# Side-chain swaps in a minibinder against a Paenibacillus HK97 gp10 family phage protein

The surface covered by the binder centred on a histidine-rich β-sheet with an exposed strand edge, flanked by a small hydrophobic patch, a tryptophan and several lysines. It belonged to an HK97 gp10 family phage protein from Paenibacillus. All structures and binding outcomes described here were computed, and none was measured.

Target sequence: MDRSLLFRHIHLYCDVKRNEATLVPNGWHEKLGVVLIDIVESIPLPFLKEELFRAVIRTLNNCFAKEPPAYPAKDDNPLVGKLGGKNWSAATRGKKLIVINWTKDEGYVVYPTKRGHGGGYHHLTDKGVYIGKELQAEALLNAVQDSLNLSLR

Starting 74-residue minibinder: MMSDEEVKKLFREMRLNIVSFDVAQMYRLLTDPESSEKFERAFETGDTSELDEEELEVYYELVEVAEEVKRRRQ

This is the structural model for those sequences.
């Protein structure tokens, strides 16, 4: 079963204070399911339409492109490697998360999140912005900016 | 203690629909019998004093996910 034909799930971590956003694609772990993989890039804030579009396209194309570690250590987390910190919670502290999903049936959806007490990002799924089956630069920018305004770090 | 299959099912439901978090950390602690017993006691009593830093993060994620699941089923 080729999961890359069924869904793609990427994270966009936005650090407004450092004017930087970090994109991470998903992979698949035999036991853990959907995980982030170590193909990480960053772009500056504020977002420029074409720069955001190309970065999101590259990150979507990298989904499932790398096998995650079978037994991940704490420092195997892609965000820790890129941003530093002792673990994911520390590497993401102070950052907002925007989730960009693609599925064959629904196309692209952008979700804002809010950070919970335990440090995880809870998806505000009732605030999802449906872009459609074709990713378009203007619609993506608007959806990401709206979601960033709704997200809580 | 949760089985591997129960943990996998929980992760699929949580990550795609509800929450993004440190999956490896949560998996390790949910499948560790001592940590699992601590979580059970904390859920029953509200007292988190036995939990170390990593266990505390997982505990709060479990509480918050449980509340979100409950909210969505109403």
């Amino acid at each position: 079963m080729d999961r890359s034909l069924l869904f793609r799930h990427i994270h966009l971590y936005c650090d407004v204070k450092r004017n930087e956003a970090t994109l991470v694609p998903n992979g698949w772990h035999e036991k853990l399911g959907v995980v982030l993989i170590d193909i990480v890039e960053s772009i500056p804030l504020p977002f420029l339409k074409e720069e955001l579009f190309r970065a999101v396209i590259r990150t979507l194309n990298n989904c499932f492109a790398k096998e995650p570690p079978a037994y991940p250590a704490k420092d195997d987390n892609p965000l820790v490697g890129k941003l530093g910190g002792k673990n994911w919670s520390a590497a993401t502290r102070g950052k907002k998360l925007i989730v960009i999903n693609w599925t064959k049936d629904e196309g692209y959806v952008v979700y804002p999140t809010k950070r919970g007490h335990g440090g995880g990002y809870h998806h505000l799924t009732d605030k999802g912005v449906y872009i459609g089956k074709e990713l378009q630069a203007e619609a993506l920018l608007n959806a990401v900016q709206d979601s960033l305004n709704l997200s809580l770090r | 203690m949760m089985s591997d299959e129960e943990v996998k099912k929980l992760f699929r439901e949580m990550r795609l629909n509800i929450v993004s978090f440190d999956v490896a950390q949560m998996y390790r602690l949910l499948t560790d019998p001592e940590s699992s017993e601590k979580f059970e006691r904390a859920f029953e009593t509200g007292d988190t004093s036995e939990l170390d830093e990593e266990e505390l993060e997982v505990y709060y994620e479990l509480v918050e996910v449980a509340e979100e699941v409950k909210r969505r089923r109403q």

Each candidate was made from the best design so far, the incumbent, and compared with it. Target residues are labelled as such; all others are the binder's.

## Ser20 to Glu and Glu64 to Gly

Ser20, in a loop, hydrogen-bonded to target His11 and His123 and paired backbones with target Tyr121. Glu64, in helix 4, lay against target Gly116 and His117. After the swaps, predicted affinity was higher, and the candidate became the incumbent.

Glu20 kept the serine's bonds, added one to target His9 and packed against target Leu97 and Val99, while Gly64 made no lasting contact. The longer side chain probably filled the histidine-lined site better, although neither swap was tested alone.

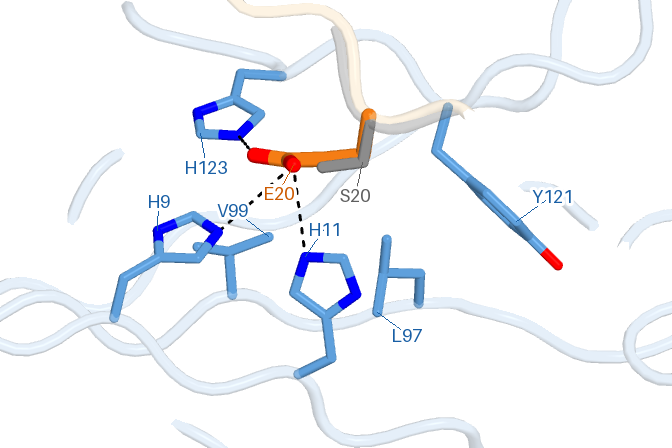
Ser20 to Glu, with the old side chain gray, the new one orange, and target His9, His11, Leu97, Val99, Tyr121 and His123 blue. Here and below, any dashes link polar atoms that lie close in one sampled model; the text goes by what most predictions agree on, which may be fewer bonds.

## Phe21 to Met and Glu53 to Arg

Loop residue Phe21 rested on target Trp88, Gly119 and Gly120, and Glu53 in helix 4 formed salt bridges with target Lys86 and Arg93. Swapping in Met and Arg left a weaker predicted binder. No reliable pose emerged, but lost aromatic packing and charge repulsion were both plausible causes.

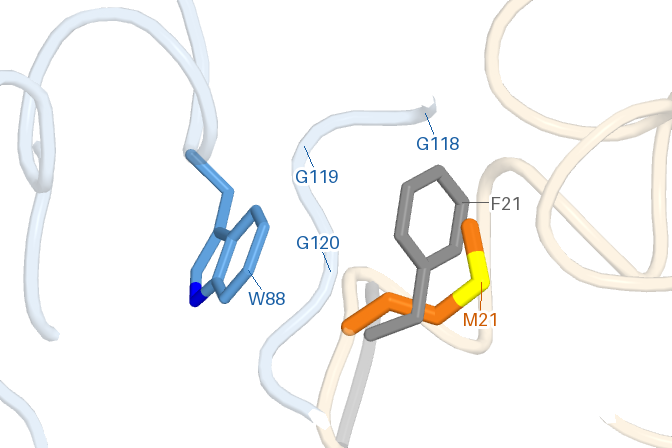
Phe21 to Met beside target Trp88 and Gly118 through Gly120.

## Gln25 to Val and Tyr60 to His

Gln25 in helix 2 grazed target Asn87, while Tyr60 in helix 4 covered target His117 and Gly118. In silico, affinity declined sharply relative to the incumbent. The binder could not be placed with confidence, so contacts offered no explanation.

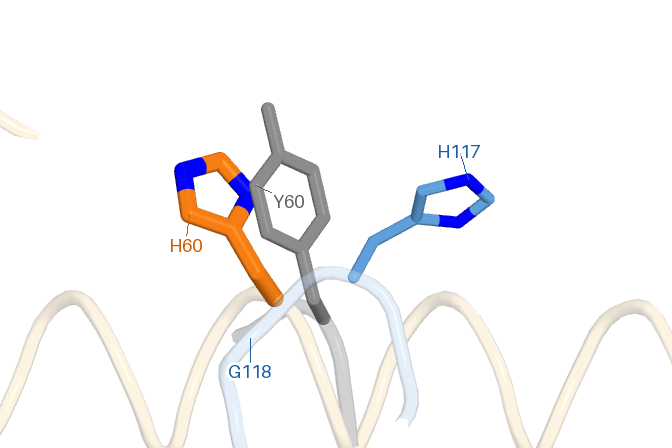
Tyr60 to His beside target His117 and Gly118.

## Glu20 to Gly and Ala66 to Tyr

Glu20 bonded to target His9, His11 and His123, whereas Ala66 in helix 4 had no stable partner. Modelled with the target, this candidate was seemingly a weaker binder. Its pose was uncertain, but glycine could not have supplied the glutamate's side-chain bonds, a likely cost.

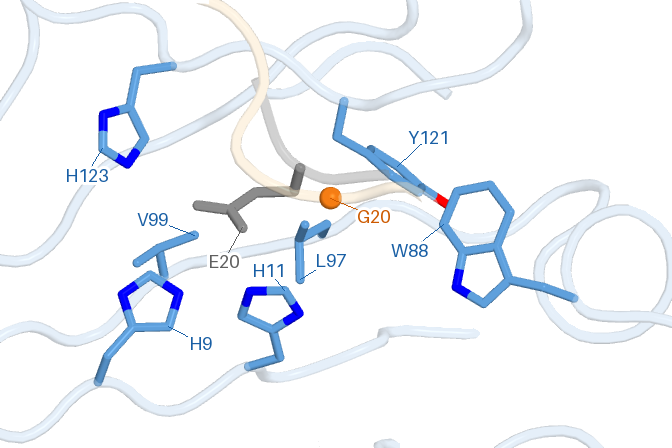
Glu20 to Gly among target His9, His11, Tyr121 and His123.

## Glu61 to Pro

Glu61 in helix 4 touched target Gly118 and hydrogen-bonded to the target's Gly120 backbone and His122. Predicted binding after the swap was worse than the incumbent's. Pro61 only brushed target Gly120. Proline probably hurt by removing the carboxylate that engaged the target backbone, and may also have strained the helix.

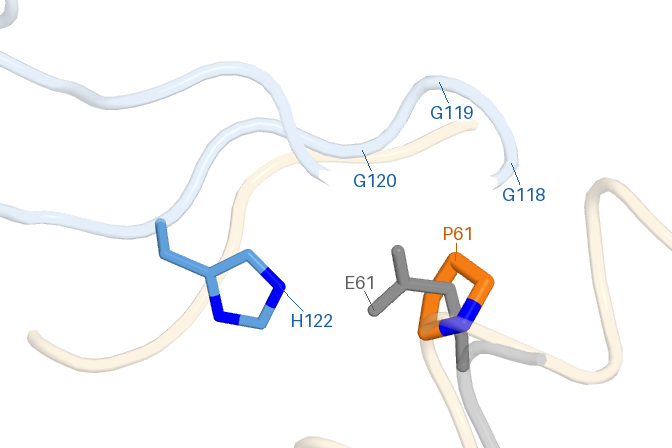
Glu61 to Pro near target Gly118 through Gly120 and His122.

## Ile18 to Gly

Loop residue Ile18 packed against target His123 and shared a backbone hydrogen bond with it. The glycine candidate was predicted to perform far better and became the incumbent.

Gly18 kept the backbone bond without the packing, and Glu20 now also packed against target Tyr121. Glycine, which adopts backbone angles unfavourable to other residues, may have let the loop settle along the target strand.

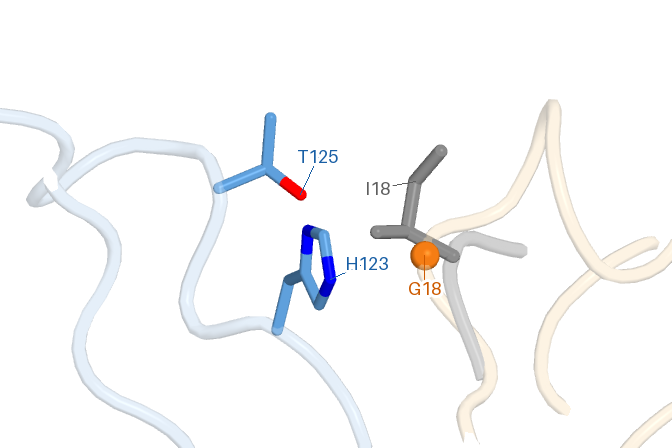
Ile18 to Gly beside target His123 and Thr125.

## Gly18 to Ser and Arg28 to Met

Gly18 paired with target His123, and Arg28 in helix 2 bonded to the backbone of target Pro72. After the swaps, computed affinity was much lower. Ser18 kept the pairing and pressed on target His123, Glu20 lost its packing on target Tyr121, and Met28 scarcely reached the target. A side chain at position 18 may have unsettled the loop, though the lost arginine bond could also have mattered.

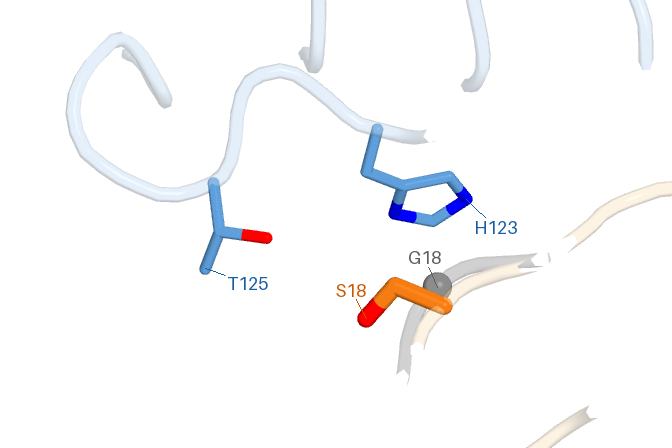
Gly18 to Ser beside target His123 and Thr125.

## Lys8 to Gly and Asp22 to Glu

Lys8 in helix 1 leaned on target Lys31, while loop residue Asp22 bonded to target Asn77 and touched target Trp88. The swaps weakened predicted binding. Gly8 hardly met the target. Glu22 kept the aspartate's partners, but neighbouring Phe21 came away from target Trp88 and Gly120. Either a shifted loop or a helix loosened by glycine could have been responsible.

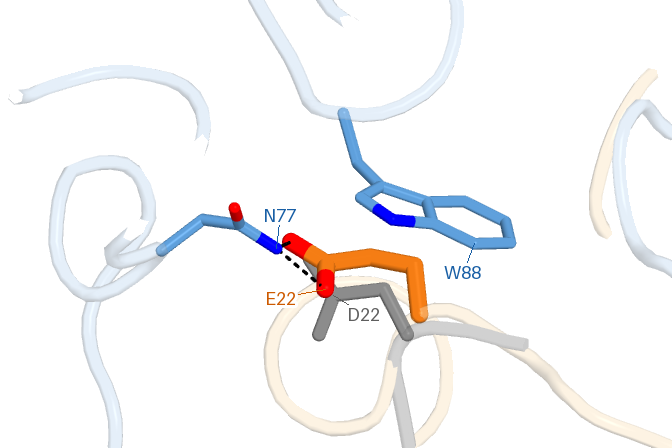
Asp22 to Glu with target Asn77 and Trp88.

## Glu53 to Gly and Glu54 to Asp

In helix 4, Glu53 and Glu54 formed salt bridges with target Lys86 and Lys74, respectively. In silico, affinity was on par with the incumbent, which was retained. Gly53 lost contact, but Asp54 bridged both lysines and bonded to target Asn87, apparently compensating.

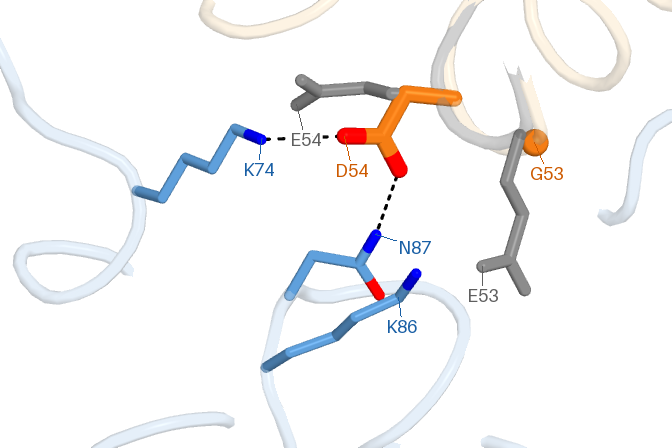
Glu53 to Gly and Glu54 to Asp with target Lys74, Lys86 and Asn87.

## Phe21 to Leu and Val23 to Ala

Phe21 lay on target Trp88 and Gly120, and Val23 in helix 2 on target Leu32. The modelled candidate appeared to be a weaker binder. Ala23 still met target Leu32, whereas Leu21 only skimmed target Trp88. This suggested that the flat ring fitted better than an aliphatic side chain, though its effect was not isolated.

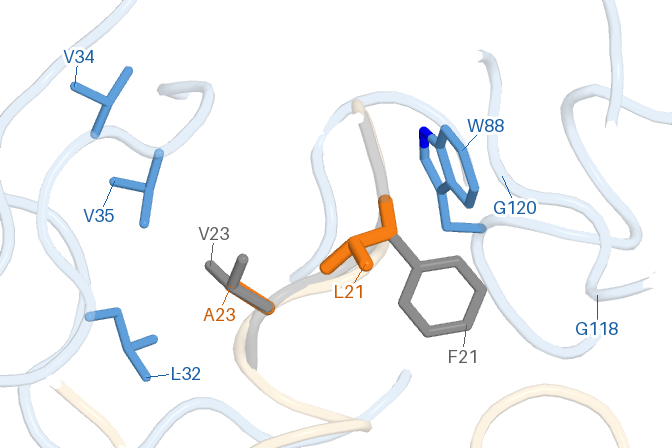
Phe21 to Leu and Val23 to Ala with target Leu32, Val34, Trp88 and Gly120.

## Glu54 to Tyr and Tyr60 to Arg

Glu54 paired with target Lys74, and Tyr60 rested on target His117. Predicted binding after the swaps was far worse than the incumbent's. Tyr54 moved to target Asn87 and Ser89, Arg60 moved to target Gly118, and the salt bridge from Glu53 also disappeared. Lost charge pairing and lost ring packing probably both contributed.

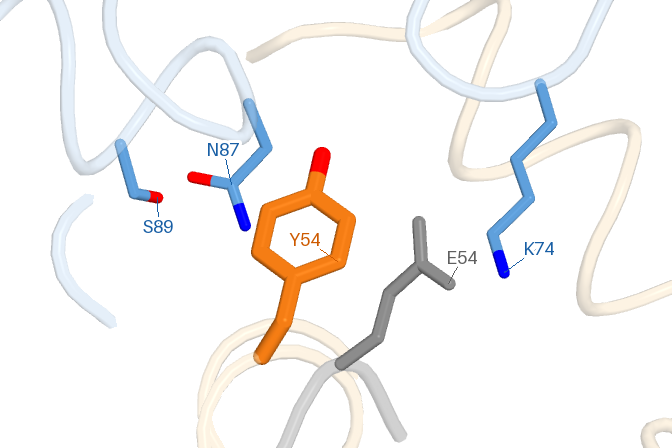
Glu54 to Tyr near target Lys74, Asn87 and Ser89.

## Tyr60 to Trp and Glu68 to Ala

Tyr60 contacted target His117, while Glu68, further along helix 4, grazed target His122. The candidate performed on par with the incumbent in the prediction and was not kept. Trp60 preserved the packing and Ala68 made no steady contact, suggesting that another large aromatic ring could serve at position 60.

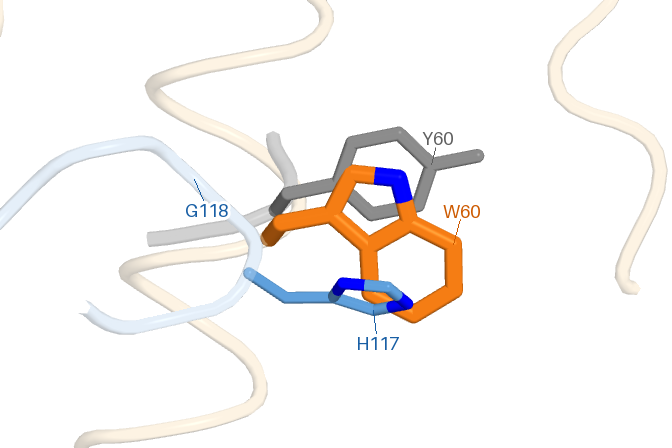
Tyr60 to Trp beside target His117 and Gly118.

## Val23 to Ser and Glu61 to Asp

Val23 touched target Leu32, and Glu61 bonded to the target's Gly120 backbone and His122. After the swaps, predicted affinity was higher, and both were carried forward.

Asp61 held on to target Gly118 and the Gly120 backbone but released target His122. Ser23 only brushed the hydrophobic patch, while Arg15 gained bonds to the backbone of target Leu32 and Val34. The smaller side chains may have allowed a better fit, but their contributions could not be separated.

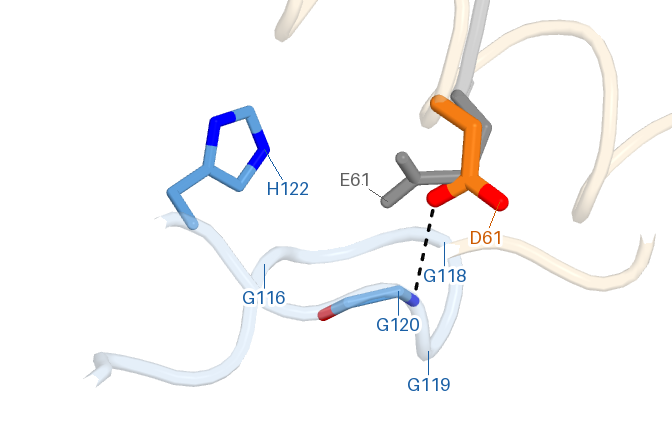
Glu61 to Asp near target Gly118, Gly120 and His122.

## Asp22 to Glu and Asp61 to Tyr

Asp22 sat against target Trp88, and Asp61 bonded to the backbone of target Gly120. Swapping in Glu and Tyr left a much weaker predicted binder. Glu22 added a bond to target Asn77, while Tyr61 lay on target Gly120 without bonding to it. A bulky ring was probably a poor substitute for the carboxylate, although Glu22 had also appeared in an earlier unfavourable pair.

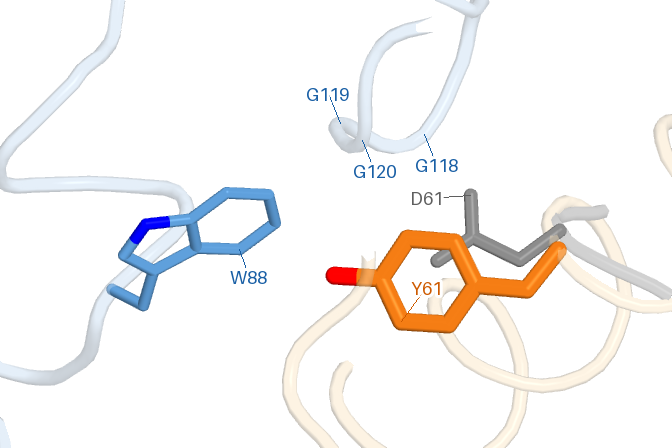
Asp61 to Tyr near target Trp88 and Gly118 through Gly120.

## Asn17 to Glu and Glu57 to Asp

Asn17 in helix 1 had no lasting contact, whereas Glu57 in helix 4 bonded to target Asn87 and Ser89 and touched target Gly118. In silico, affinity roughly matched that of the incumbent, which stayed. Glu17 remained unengaged and Asp57 kept only the glycine contact, so the lost hydrogen bonds seemed to matter little.

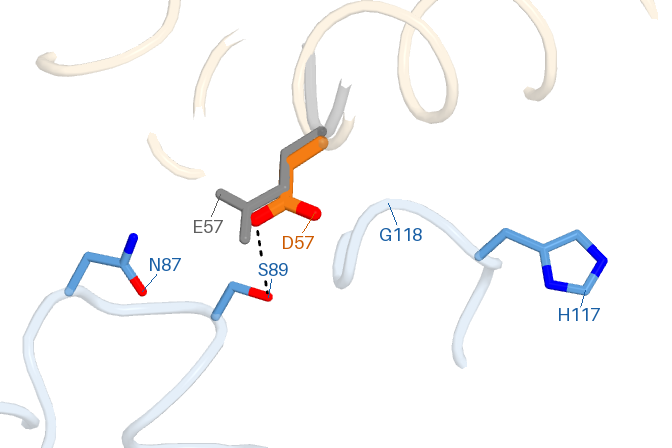
Glu57 to Asp with target Asn87, Ser89, His117 and Gly118.

## Phe11 to Arg and Glu68 to Met

Phe11 in helix 1 covered target Leu32, and Glu68 lightly touched target His122. Modelled in the complex, the candidate seemed a far weaker binder. Arg11 still met target Leu32 and bonded to the target backbone there and at Val34, as Arg15 lost those same bonds. Met68 packed against target His122. Placing a charge on the hydrophobic patch was the likelier cost, though neither swap was tested alone.

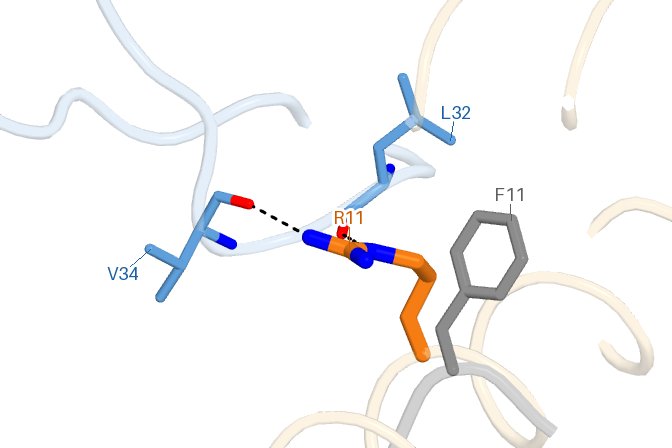
Phe11 to Arg beside target Leu32 and Val34.

## Gly18 to Ile and Glu68 to Ser

Gly18 paired backbones with target His123, and Glu68 just reached target His122. Computed binding after the swaps was far worse than the incumbent's. Ile18 kept the pairing and Ser68 had no steady partner, so the contacts explained little. The earlier single swap at position 18 pointed to the returning isoleucine as the cause.

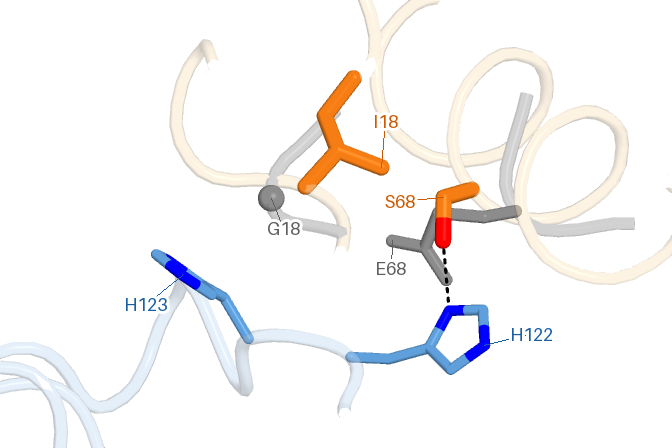
Gly18 to Ile and Glu68 to Ser with target His122 and His123.

## The final design and the target's preferences

The best design carried Ile18 to Gly, Ser20 to Glu, Val23 to Ser, Glu61 to Asp and Glu64 to Gly. It was predicted to bind far better than the starting design, with a confidently modelled interface.

Final sequence: MMSDEEVKKLFREMRLNGVEFDSAQMYRLLTDPESSEKFERAFETGDTSELDEEELEVYYDLVGVAEEVKRRRQ

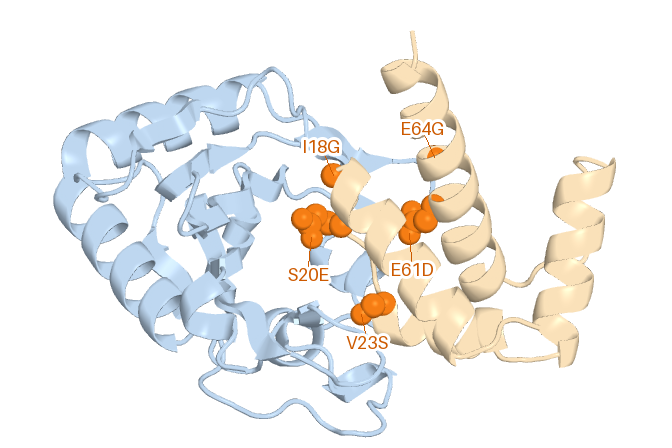
The final complex, with the target pale blue, the binder pale orange and side chains that differ from the start as orange spheres.

The predictions favoured a loop paired with the target strand at Tyr121 and His123, with glycine at binder position 18 and a glutamate at 20 reaching target His9, His11 and His123. Only the glycine's benefit was isolated by a single swap. In helix 4, they favoured a carboxylate at 61 for the target Gly120 backbone, a large aromatic ring at 60 for target His117, and acidic character around 53 and 54 for target Lys74 and Lys86. Phenylalanine was preferred at 11, against target Leu32, and at 21, although its packing on target Trp88 did not persist in the final design.

Shortening the acid at 54 or 57 was tolerated. The predictions argued against proline at 61 and, on the less certain evidence of paired swaps, against tyrosine there, arginine at 11, 53 or 60, and a longer acid at 22. They also disfavoured both side chains tried in place of glycine at 18, where the target seemed to need only backbone.